User: The target is a DUF357 domain-containing protein: MNETDRIKKDVALFEDSIAELETLSLDGNEEKVVDNAKRYYEDTKYYLKKGDFFTAFGCINYAHGLVDGLKSTSNIIQTIKMDKR

The starting nanobody, numbered sequentially rather than by an antibody scheme, is: QVQLVETGGGLVQPGGSLRLSCTASGFTFDNYFSNWVRQAPGKGLEWLSGILSINGATYYADSVKGRFTISRDNAKNTLYLQMNSLQPDDTAVYFCARLDFPSPGNPRIYWGQGTQVTVSS

Here is the predicted structure of the unmutated complex.
């Protein structure tokens, strides 16, 4: 899998993750984390269009890291895992 | 003044192992993505592996998965790449690259000078 295909896959996975989170009730701090992650997701798309694949890859994985950290510290993880079965 | 310094390159026989180190200094942000990238003679840059500071997650290119292992020592501010089962086509200059995330919209990339790895009989 080349770098561009890998980044596009990670972008699609992030979009799925955000869509799942936005169906749940999040507190104010969790909403801020999600908003911050979305901004790095937008950075990913920006750098991908510029052909700066390394920066794009870093941005999307950082966005995933923010959301995954949120998931690992809340009951949201258990709900999402059960629903995706 | 920020700096990344790679060490540990050299000459090794096919099937051999090397461990590369990258020592970071002058950085003040805790949110970053640290990576190894290589450039073989006459070729472009090839991303190999990365480790994310926020959660410690590791990532590998298919070409090195199972042979290379990325790790960090936070106390020494040092990134490592353990390379096993080296073959001649692993011959390249290996770079440490760090992407800092001080704020959204403002990612910053820093590069080391590179260290030569040569795999030859």
């Amino acid at each position: 899998m080349n770098e561009t295909d890998r980044i596009k896959k990670d972008v699609a996975l992030f979009e799925d993750s955000i869509a799942e989170l936005e169906t749940l009730s999040l507190d104010g701090n969790e909403e801020k984390v999600v908003d911050n992650a979305k901004r790095y997701y937008e950075d990913t798309k920006y750098y991908l269009k510029k052909g700066d694949f390394f920066t794009a890859f870093g941005c999307i994985n950082y966005a995933h890291g923010l959301v995954d950290g949120l998931k690992s510290t809340s009951n949201i993880i258990q709900t999402i895992k059960m629903d995706k079965r | 003044q920020v700096q990344l310094v790679e060490t540990g390159g050299g000459l090794v026989q096919p099937g051999g192992s090397l461990r590369l180190s990258c020592t970071a200094s002058g950085f003040t942000f805790d949110n970053y993505f640290s990576n190894w990238v290589r450039q073989a003679p006459g070729k472009g840059l090839e991303w190999l592996s990365g480790i994310l500071s926020i959660n410690g997650a590791t990532y590998y290119a298919d070409s090195v998965k199972g042979r290379f292992t990325i790790s960090r020592d936070n106390a020494k501010n040092t990134l490592y790449l353990q390379m096993n089962s080296l073959q001649p086509d692993d011959t390249a200059v290996y770079f440490c690259a760090r992407l800092d995330f001080p704020s959204p919209g403002n990612p910053r990339i820093y590069w080391g000078q590179g260290t030569q790895v040569t795999v030859s009989s």

All structures and changes in binding here are predictions, not measurements.

Does the binder mutation P107Q compromise recognition of the target?

Reply: No, predicted recognition improves, and this variant becomes the running best. In the binder's CDR3, Pro107 rests against target Tyr47, Thr55 and Cys59. Gln107 keeps Cys59, trades the other two for target Tyr40, and hydrogen-bonds to target Asp43. Binder Ser103 also gains a backbone hydrogen bond to Tyr40. Glutamine's amide offers the aspartate a donor that proline lacks, which may contribute to the gain.

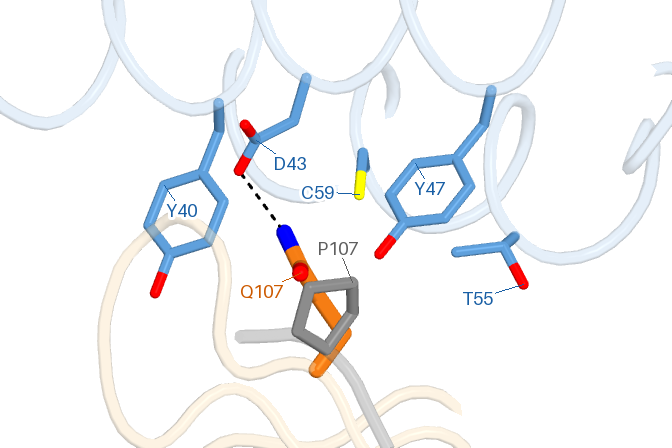
P107Q beside target Tyr40, Asp43, Tyr47, Thr55 and Cys59, with the old side chain gray, the new one orange and target residues blue. These views use one predicted model apiece and draw its polar contacts as dashes; the text goes by what most predictions agree on, which may be fewer bonds.

User: What happens to binding if we go with L52R?

Reply: Predicted binding gets much weaker, so the binder keeps Leu52. This CDR2 leucine lies against target Asn61 and Tyr62, whereas the arginine variant cannot be placed reliably on the target. A long, charged side chain probably suits this spot less well than a nonpolar one.

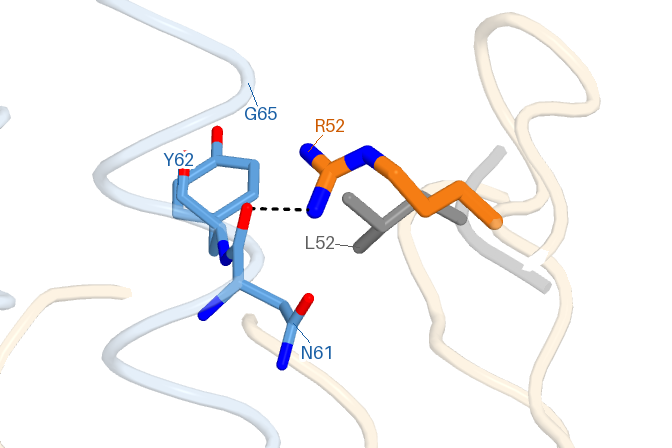
L52R with target Asn61, Tyr62 and Gly65.

User: What does L99Q do to the binder's affinity for the target?

Reply: Nothing meaningful; predicted affinity holds steady, and the mutation is not kept. Leu99 in CDR3 touches target Thr55 and Gly58. Glutamine loses Gly58 but stays against Thr55 and hydrogen-bonds to its backbone. Among other shifts, binder Phe101 gains a backbone hydrogen bond to target Tyr40, while binder Gln107 loses its contact with that tyrosine. The gains and losses may roughly cancel.

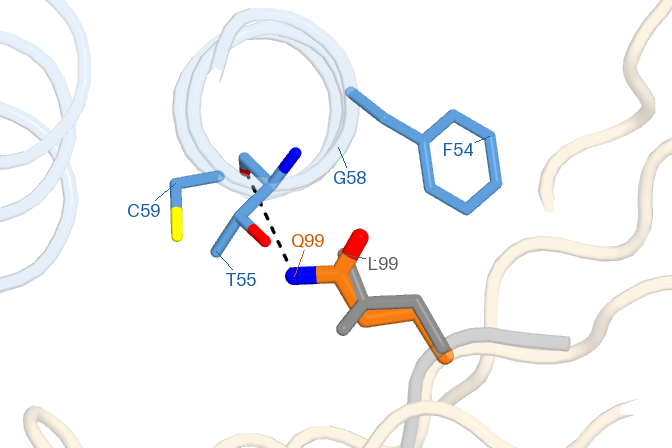
L99Q with target Phe54, Thr55, Gly58 and Cys59.

User: Comment on whether F33V favours or disfavours binding.

Reply: It is predicted to disfavour binding strongly, so Phe33 stays in CDR1. Its ring covers target Phe57 and Gly58, and with valine no dependable bound arrangement emerges. Glycine leaves an open patch on a helix that a broad ring can cover, and valine is probably too short to do so.

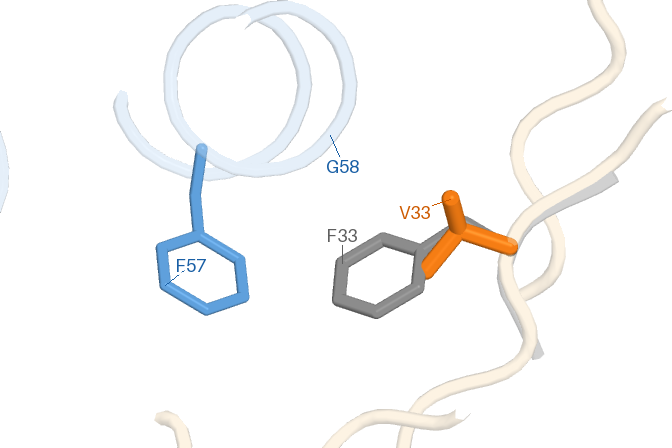
F33V with target Phe57 and Gly58.

User: Should the L52M variant be considered a downgrade from the running best?

Reply: No, it is a predicted upgrade, and L52M joins P107Q in the running best. Methionine touches target Asn61 and Tyr62, just as leucine does. Elsewhere, binder Leu99 now reaches target Phe54, and binder Pro104 reaches target Asn36. Methionine is more flexible than leucine and, unlike arginine, uncharged, so it may let the interface settle more snugly.

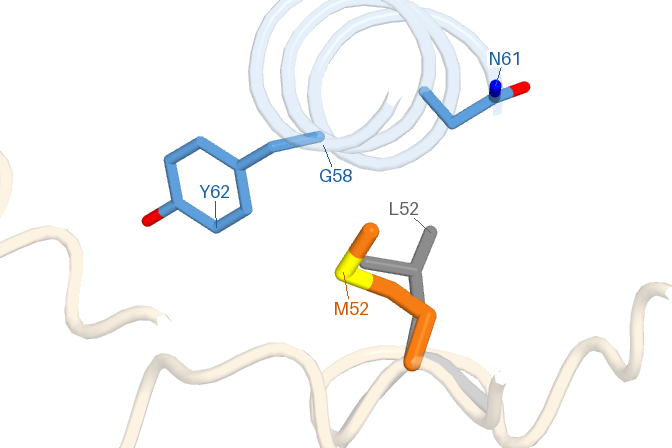
L52M with target Gly58, Asn61 and Tyr62.

User: Does the Q107H variant still hold onto the target as well as before?

Reply: No, it is predicted to hold on far less well, so the binder keeps Gln107. Histidine preserves glutamine's contacts with target Tyr40 and Cys59 and its hydrogen bond to Asp43, and adds target Tyr47 and Thr55. These contacts do not explain the loss, but they show that touching more of the target need not make a better design.

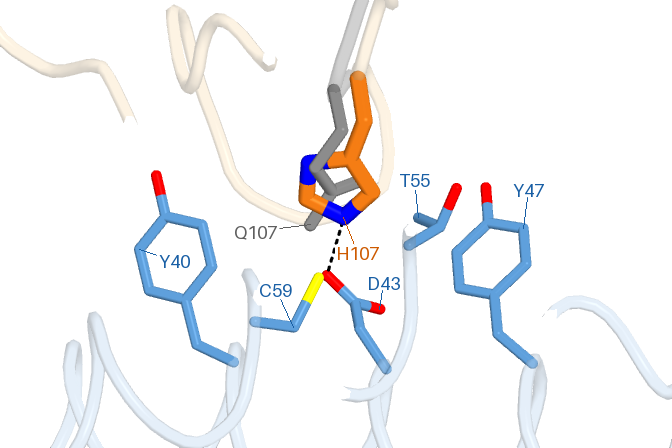
Q107H with target Tyr40, Asp43, Tyr47, Thr55 and Cys59.

User: Does F101I compromise recognition of the target?

Reply: Yes, predicted recognition is severely compromised, and Phe101 stays. This CDR3 ring contacts target Tyr40, Gly58, Cys59 and Tyr62, tying together separate helical stretches. The isoleucine variant has no convincing placement. Since isoleucine is also hydrophobic, the site seems to need the reach and flat face of an aromatic ring.

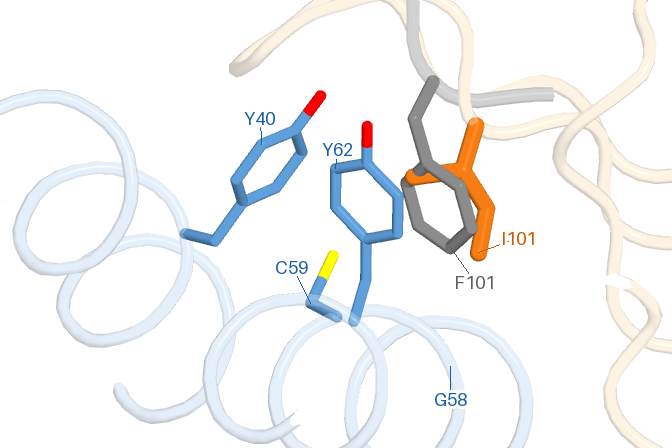
F101I with target Tyr40, Gly58, Cys59 and Tyr62.

User: What happens to binding with L99H?

Reply: Modelled binding gets much weaker, and the mutation is dropped. Binder Leu99 sits against target Phe54, Thr55 and Gly58. Histidine keeps the latter two but exchanges packing against Phe54 for a hydrogen bond to its backbone. Binder Val37 and Trp111 pick up Phe54, while binder Tyr59 loses target Phe57. Given that glutamine is tolerated here, the rigid ring is a likelier problem than polarity alone.

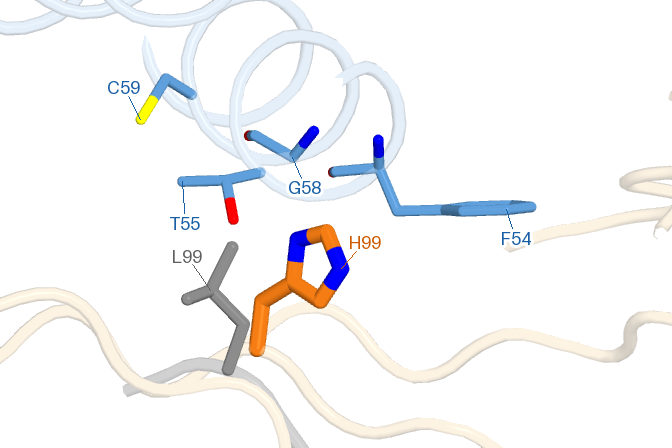
L99H with target Phe54, Thr55, Gly58 and Cys59.

User: What do N35R and Y59T together do to affinity?

Reply: They lower predicted affinity sharply, and neither is kept. In CDR1, Arg35 retains asparagine's contact with target Phe54 and adds a hydrogen bond to its backbone, while binder Leu99 loses touch with that residue. In CDR2, Tyr59 leans on target Phe57 and Asn61, but the smaller threonine meets target Arg6 instead. Either a charge beside Phe54 or the missing tyrosine ring could be responsible.

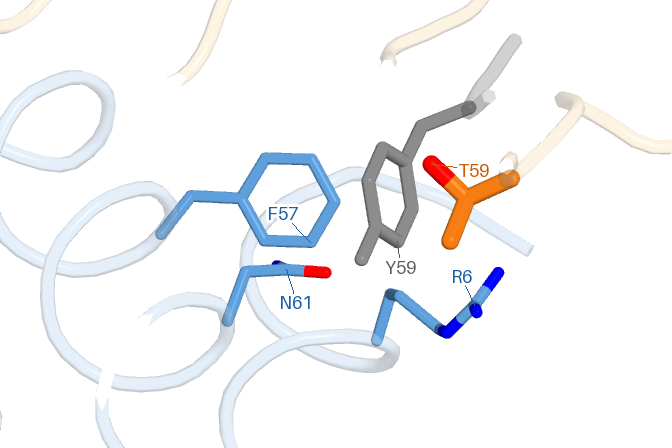
Y59T with target Arg6, Phe57 and Asn61.

User: Comment on whether S34M with P102L favours or disfavours binding.

Reply: The pair strongly disfavours predicted binding, so the running best stands. Ser34 in CDR1 has no lasting target contact, and Pro102 in CDR3 only grazes target Tyr40, yet the variant's position on the target becomes uncertain. Direct contacts explain little here. These residues adjoin binder Phe33 and Phe101, so either mutation might disturb how an important ring is presented.

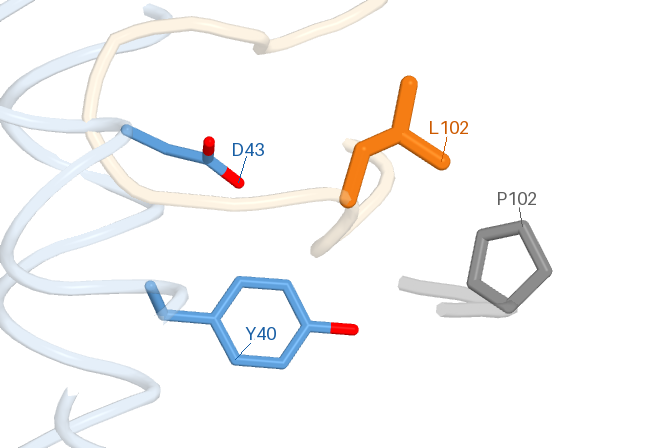
P102L with target Tyr40 and Asp43, the variant superimposed on the earlier design's pose.

User: Should the S103R variant be considered a downgrade from the running best?

Reply: Yes, it is a predicted downgrade, and Ser103 stays in CDR3. Both residues hydrogen-bond to target Tyr40 through their backbone, so arginine's side chain adds no contact of its own. Binder Gln107 meanwhile leaves Tyr40, touches target Thr55 and hydrogen-bonds to target Tyr47. That rearrangement or the added charge may be the cost.

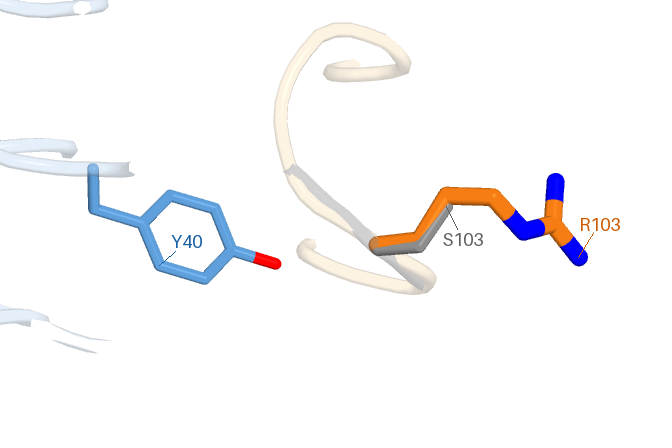
S103R with target Tyr40.

User: Does the variant with L99M and Q107I still hold onto the target as well as before?

Reply: Yes, and it is predicted to hold on even better. The running best now carries Met52, Met99 and Ile107. Met99 keeps leucine's contacts with target Phe54, Thr55 and Gly58. Ile107 gives up the hydrogen bond to target Asp43, retains Tyr40 and Cys59, and adds Tyr47 and Thr55.

Histidine at 107 reaches these same residues and fares poorly, so the nonpolar character or shape of isoleucine may suit the patch better. Neither mutation is tried alone, however, so the credit belongs to the pair.

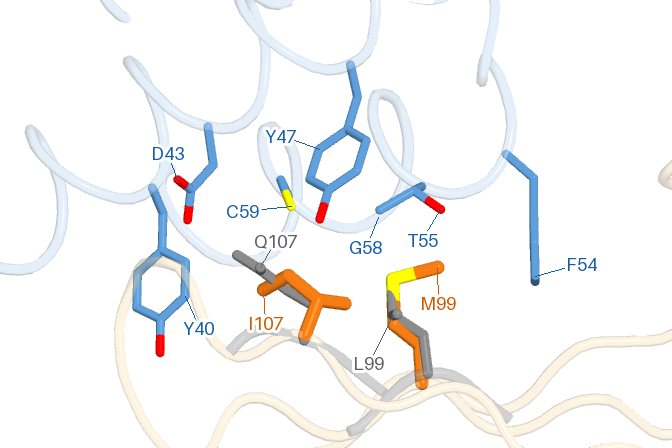
Q107I and L99M with target Tyr40, Asp43, Tyr47, Phe54, Thr55, Gly58 and Cys59.

User: Do F101E and P104W together compromise recognition?

Reply: Yes, predicted recognition suffers badly, and both are dropped. Binder Phe101 lies against target Tyr40, Gly58, Cys59 and Tyr62, and binder Pro104 against target Arg39 and Tyr40. With both replaced, no trustworthy complex emerges. Burying a glutamate in the ring's largely nonpolar site is probably costly, in keeping with the sensitivity seen with F101I, though the tryptophan may contribute.

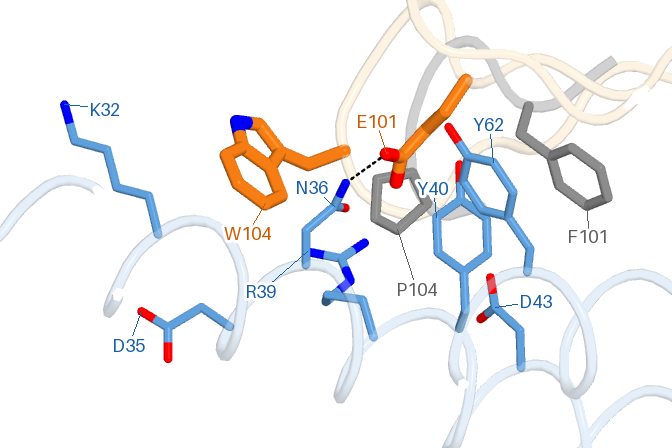
F101E and P104W with target residues including Arg39, Tyr40, Asp43 and Tyr62.

User: What happens to binding if we go with N35Y and G105A?

Reply: Binding is expected to weaken, so the running best is unchanged. Binder Asn35 touches target Phe54, and the backbone of Gly105 in CDR3 hydrogen-bonds to target Asp43. Neither replacement keeps a stable contact. Phe54 also loses binder Ala97 and Met99, meeting framework Val37 and Leu45 instead. Tyrosine may crowd that pocket, or alanine may resist a loop shape that glycine allows; the pair cannot separate these effects.

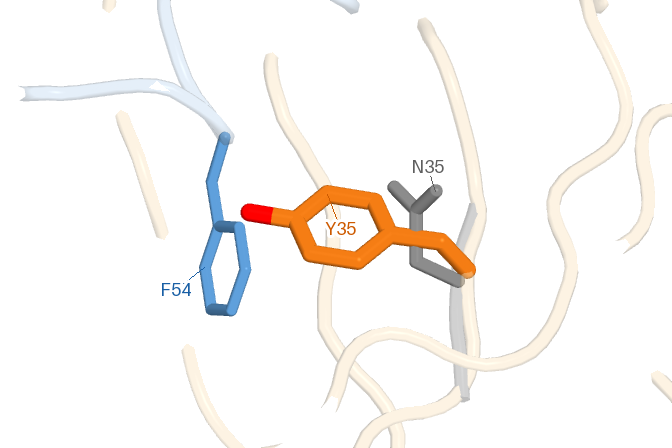
N35Y with target Phe54.

User: What do M99Y and P102L do to affinity?

Reply: They lower computed affinity greatly, and neither is carried forward. Binder Tyr99 keeps methionine's contacts with target Phe54 and Gly58 and hydrogen-bonds to the Phe54 backbone, but loses Thr55. Binder Asn35 and Ala97 lose Phe54. Binder Leu102, like proline, only brushes target Tyr40, while binder Phe101 loses its backbone hydrogen bond to that residue. A ring at 99 may fit poorly, as L99H suggests, but P102L also appears in another much weaker variant and could share the blame.

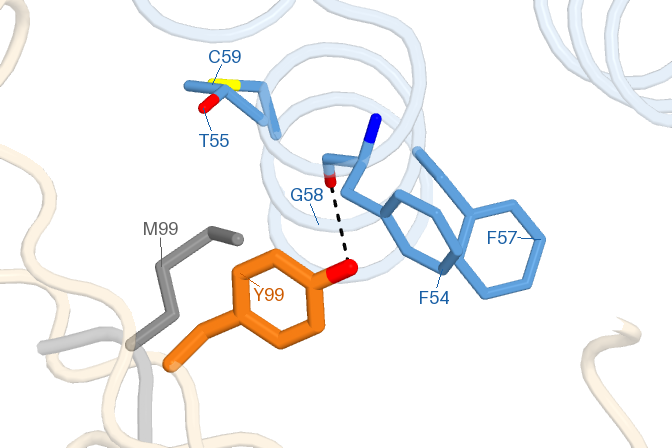
M99Y with target Phe54, Thr55, Phe57, Gly58 and Cys59.

User: Comment on whether P104W alone favours or disfavours binding.

Reply: It disfavours predicted binding, so the binder keeps Pro104. Proline fits against target Arg39 and Tyr40, whereas tryptophan only skims Arg39. Binder Pro102 gains backbone hydrogen bonds to both, but binder Phe101 loses its own bond to Tyr40 and its contact with target Cys59. The bulky replacement seems to shift the loop without finding much surface to cover.

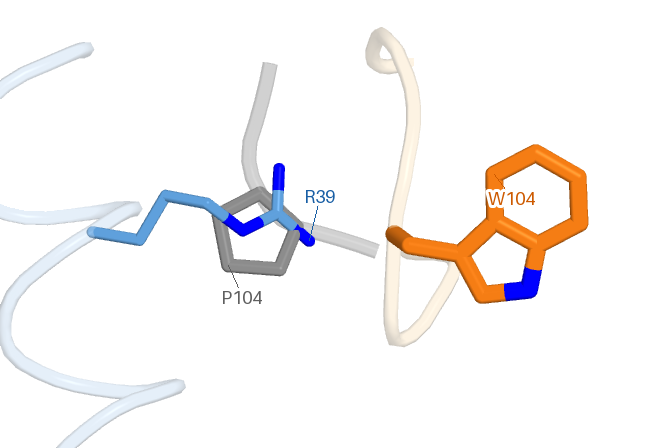
P104W with target Arg39, the old binder superimposed on the new pose.

User: Which design is best overall, and what does this target want from a binder?

Reply: The best design carries L52M, L99M and P107I relative to the start: QVQLVETGGGLVQPGGSLRLSCTASGFTFDNYFSNWVRQAPGKGLEWLSGIMSINGATYYADSVKGRFTISRDNAKNTLYLQMNSLQPDDTAVYFCARMDFPSPGNIRIYWGQGTQVTVSS

It is predicted to bind far better than the starting nanobody, and its interface is modelled with confidence.

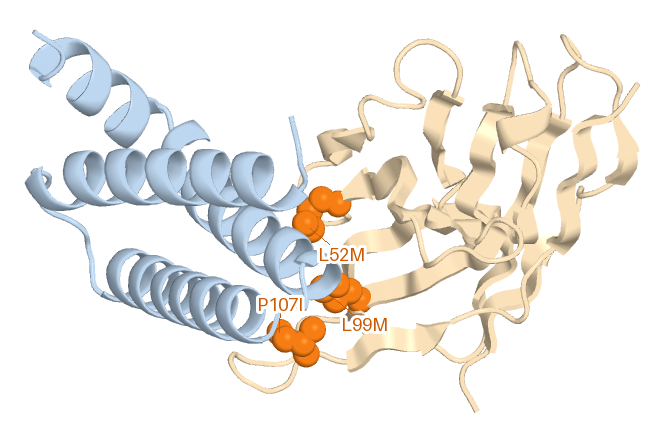
The whole final complex, with the target pale blue, the binder pale orange and the side chains changed by L52M, L99M and P107I as orange spheres.

The predictions favour aromatic and nonpolar side chains laid across the target's helical face. Binder Phe33 covers target Phe57 and Gly58, and binder Phe101 spans target Tyr40, Gly58, Cys59 and Tyr62; both positions appear to need their rings. Target Phe54 is surrounded by binder Asn35, Trp47, Ala97, Met99, Ile109 and Trp111, while target Tyr62 meets binder Asn31, Met52 and Ile54.

At binder position 52, flexible, uncharged methionine does best. Positions 99 and 107 both accept glutamine, but the preferred combination is methionine with isoleucine. The CDR3 stretch from Pro102 to Gly105 is best left as it is, with its compact side chains and backbone hydrogen bonds to target Tyr40 and Asp43.

The predictions argue against arginine at binder positions 52 or 103, histidine at 99 or 107, tryptophan at 104, and smaller branched residues at 33 or 101. Bulk at 35, threonine at 59, tyrosine at 99, glutamate at 101 and changes at 34, 102 or 105 are suspect too, though seen only in pairs. An extra hydrogen bond or contact appears to count for less here than a side chain whose shape fits.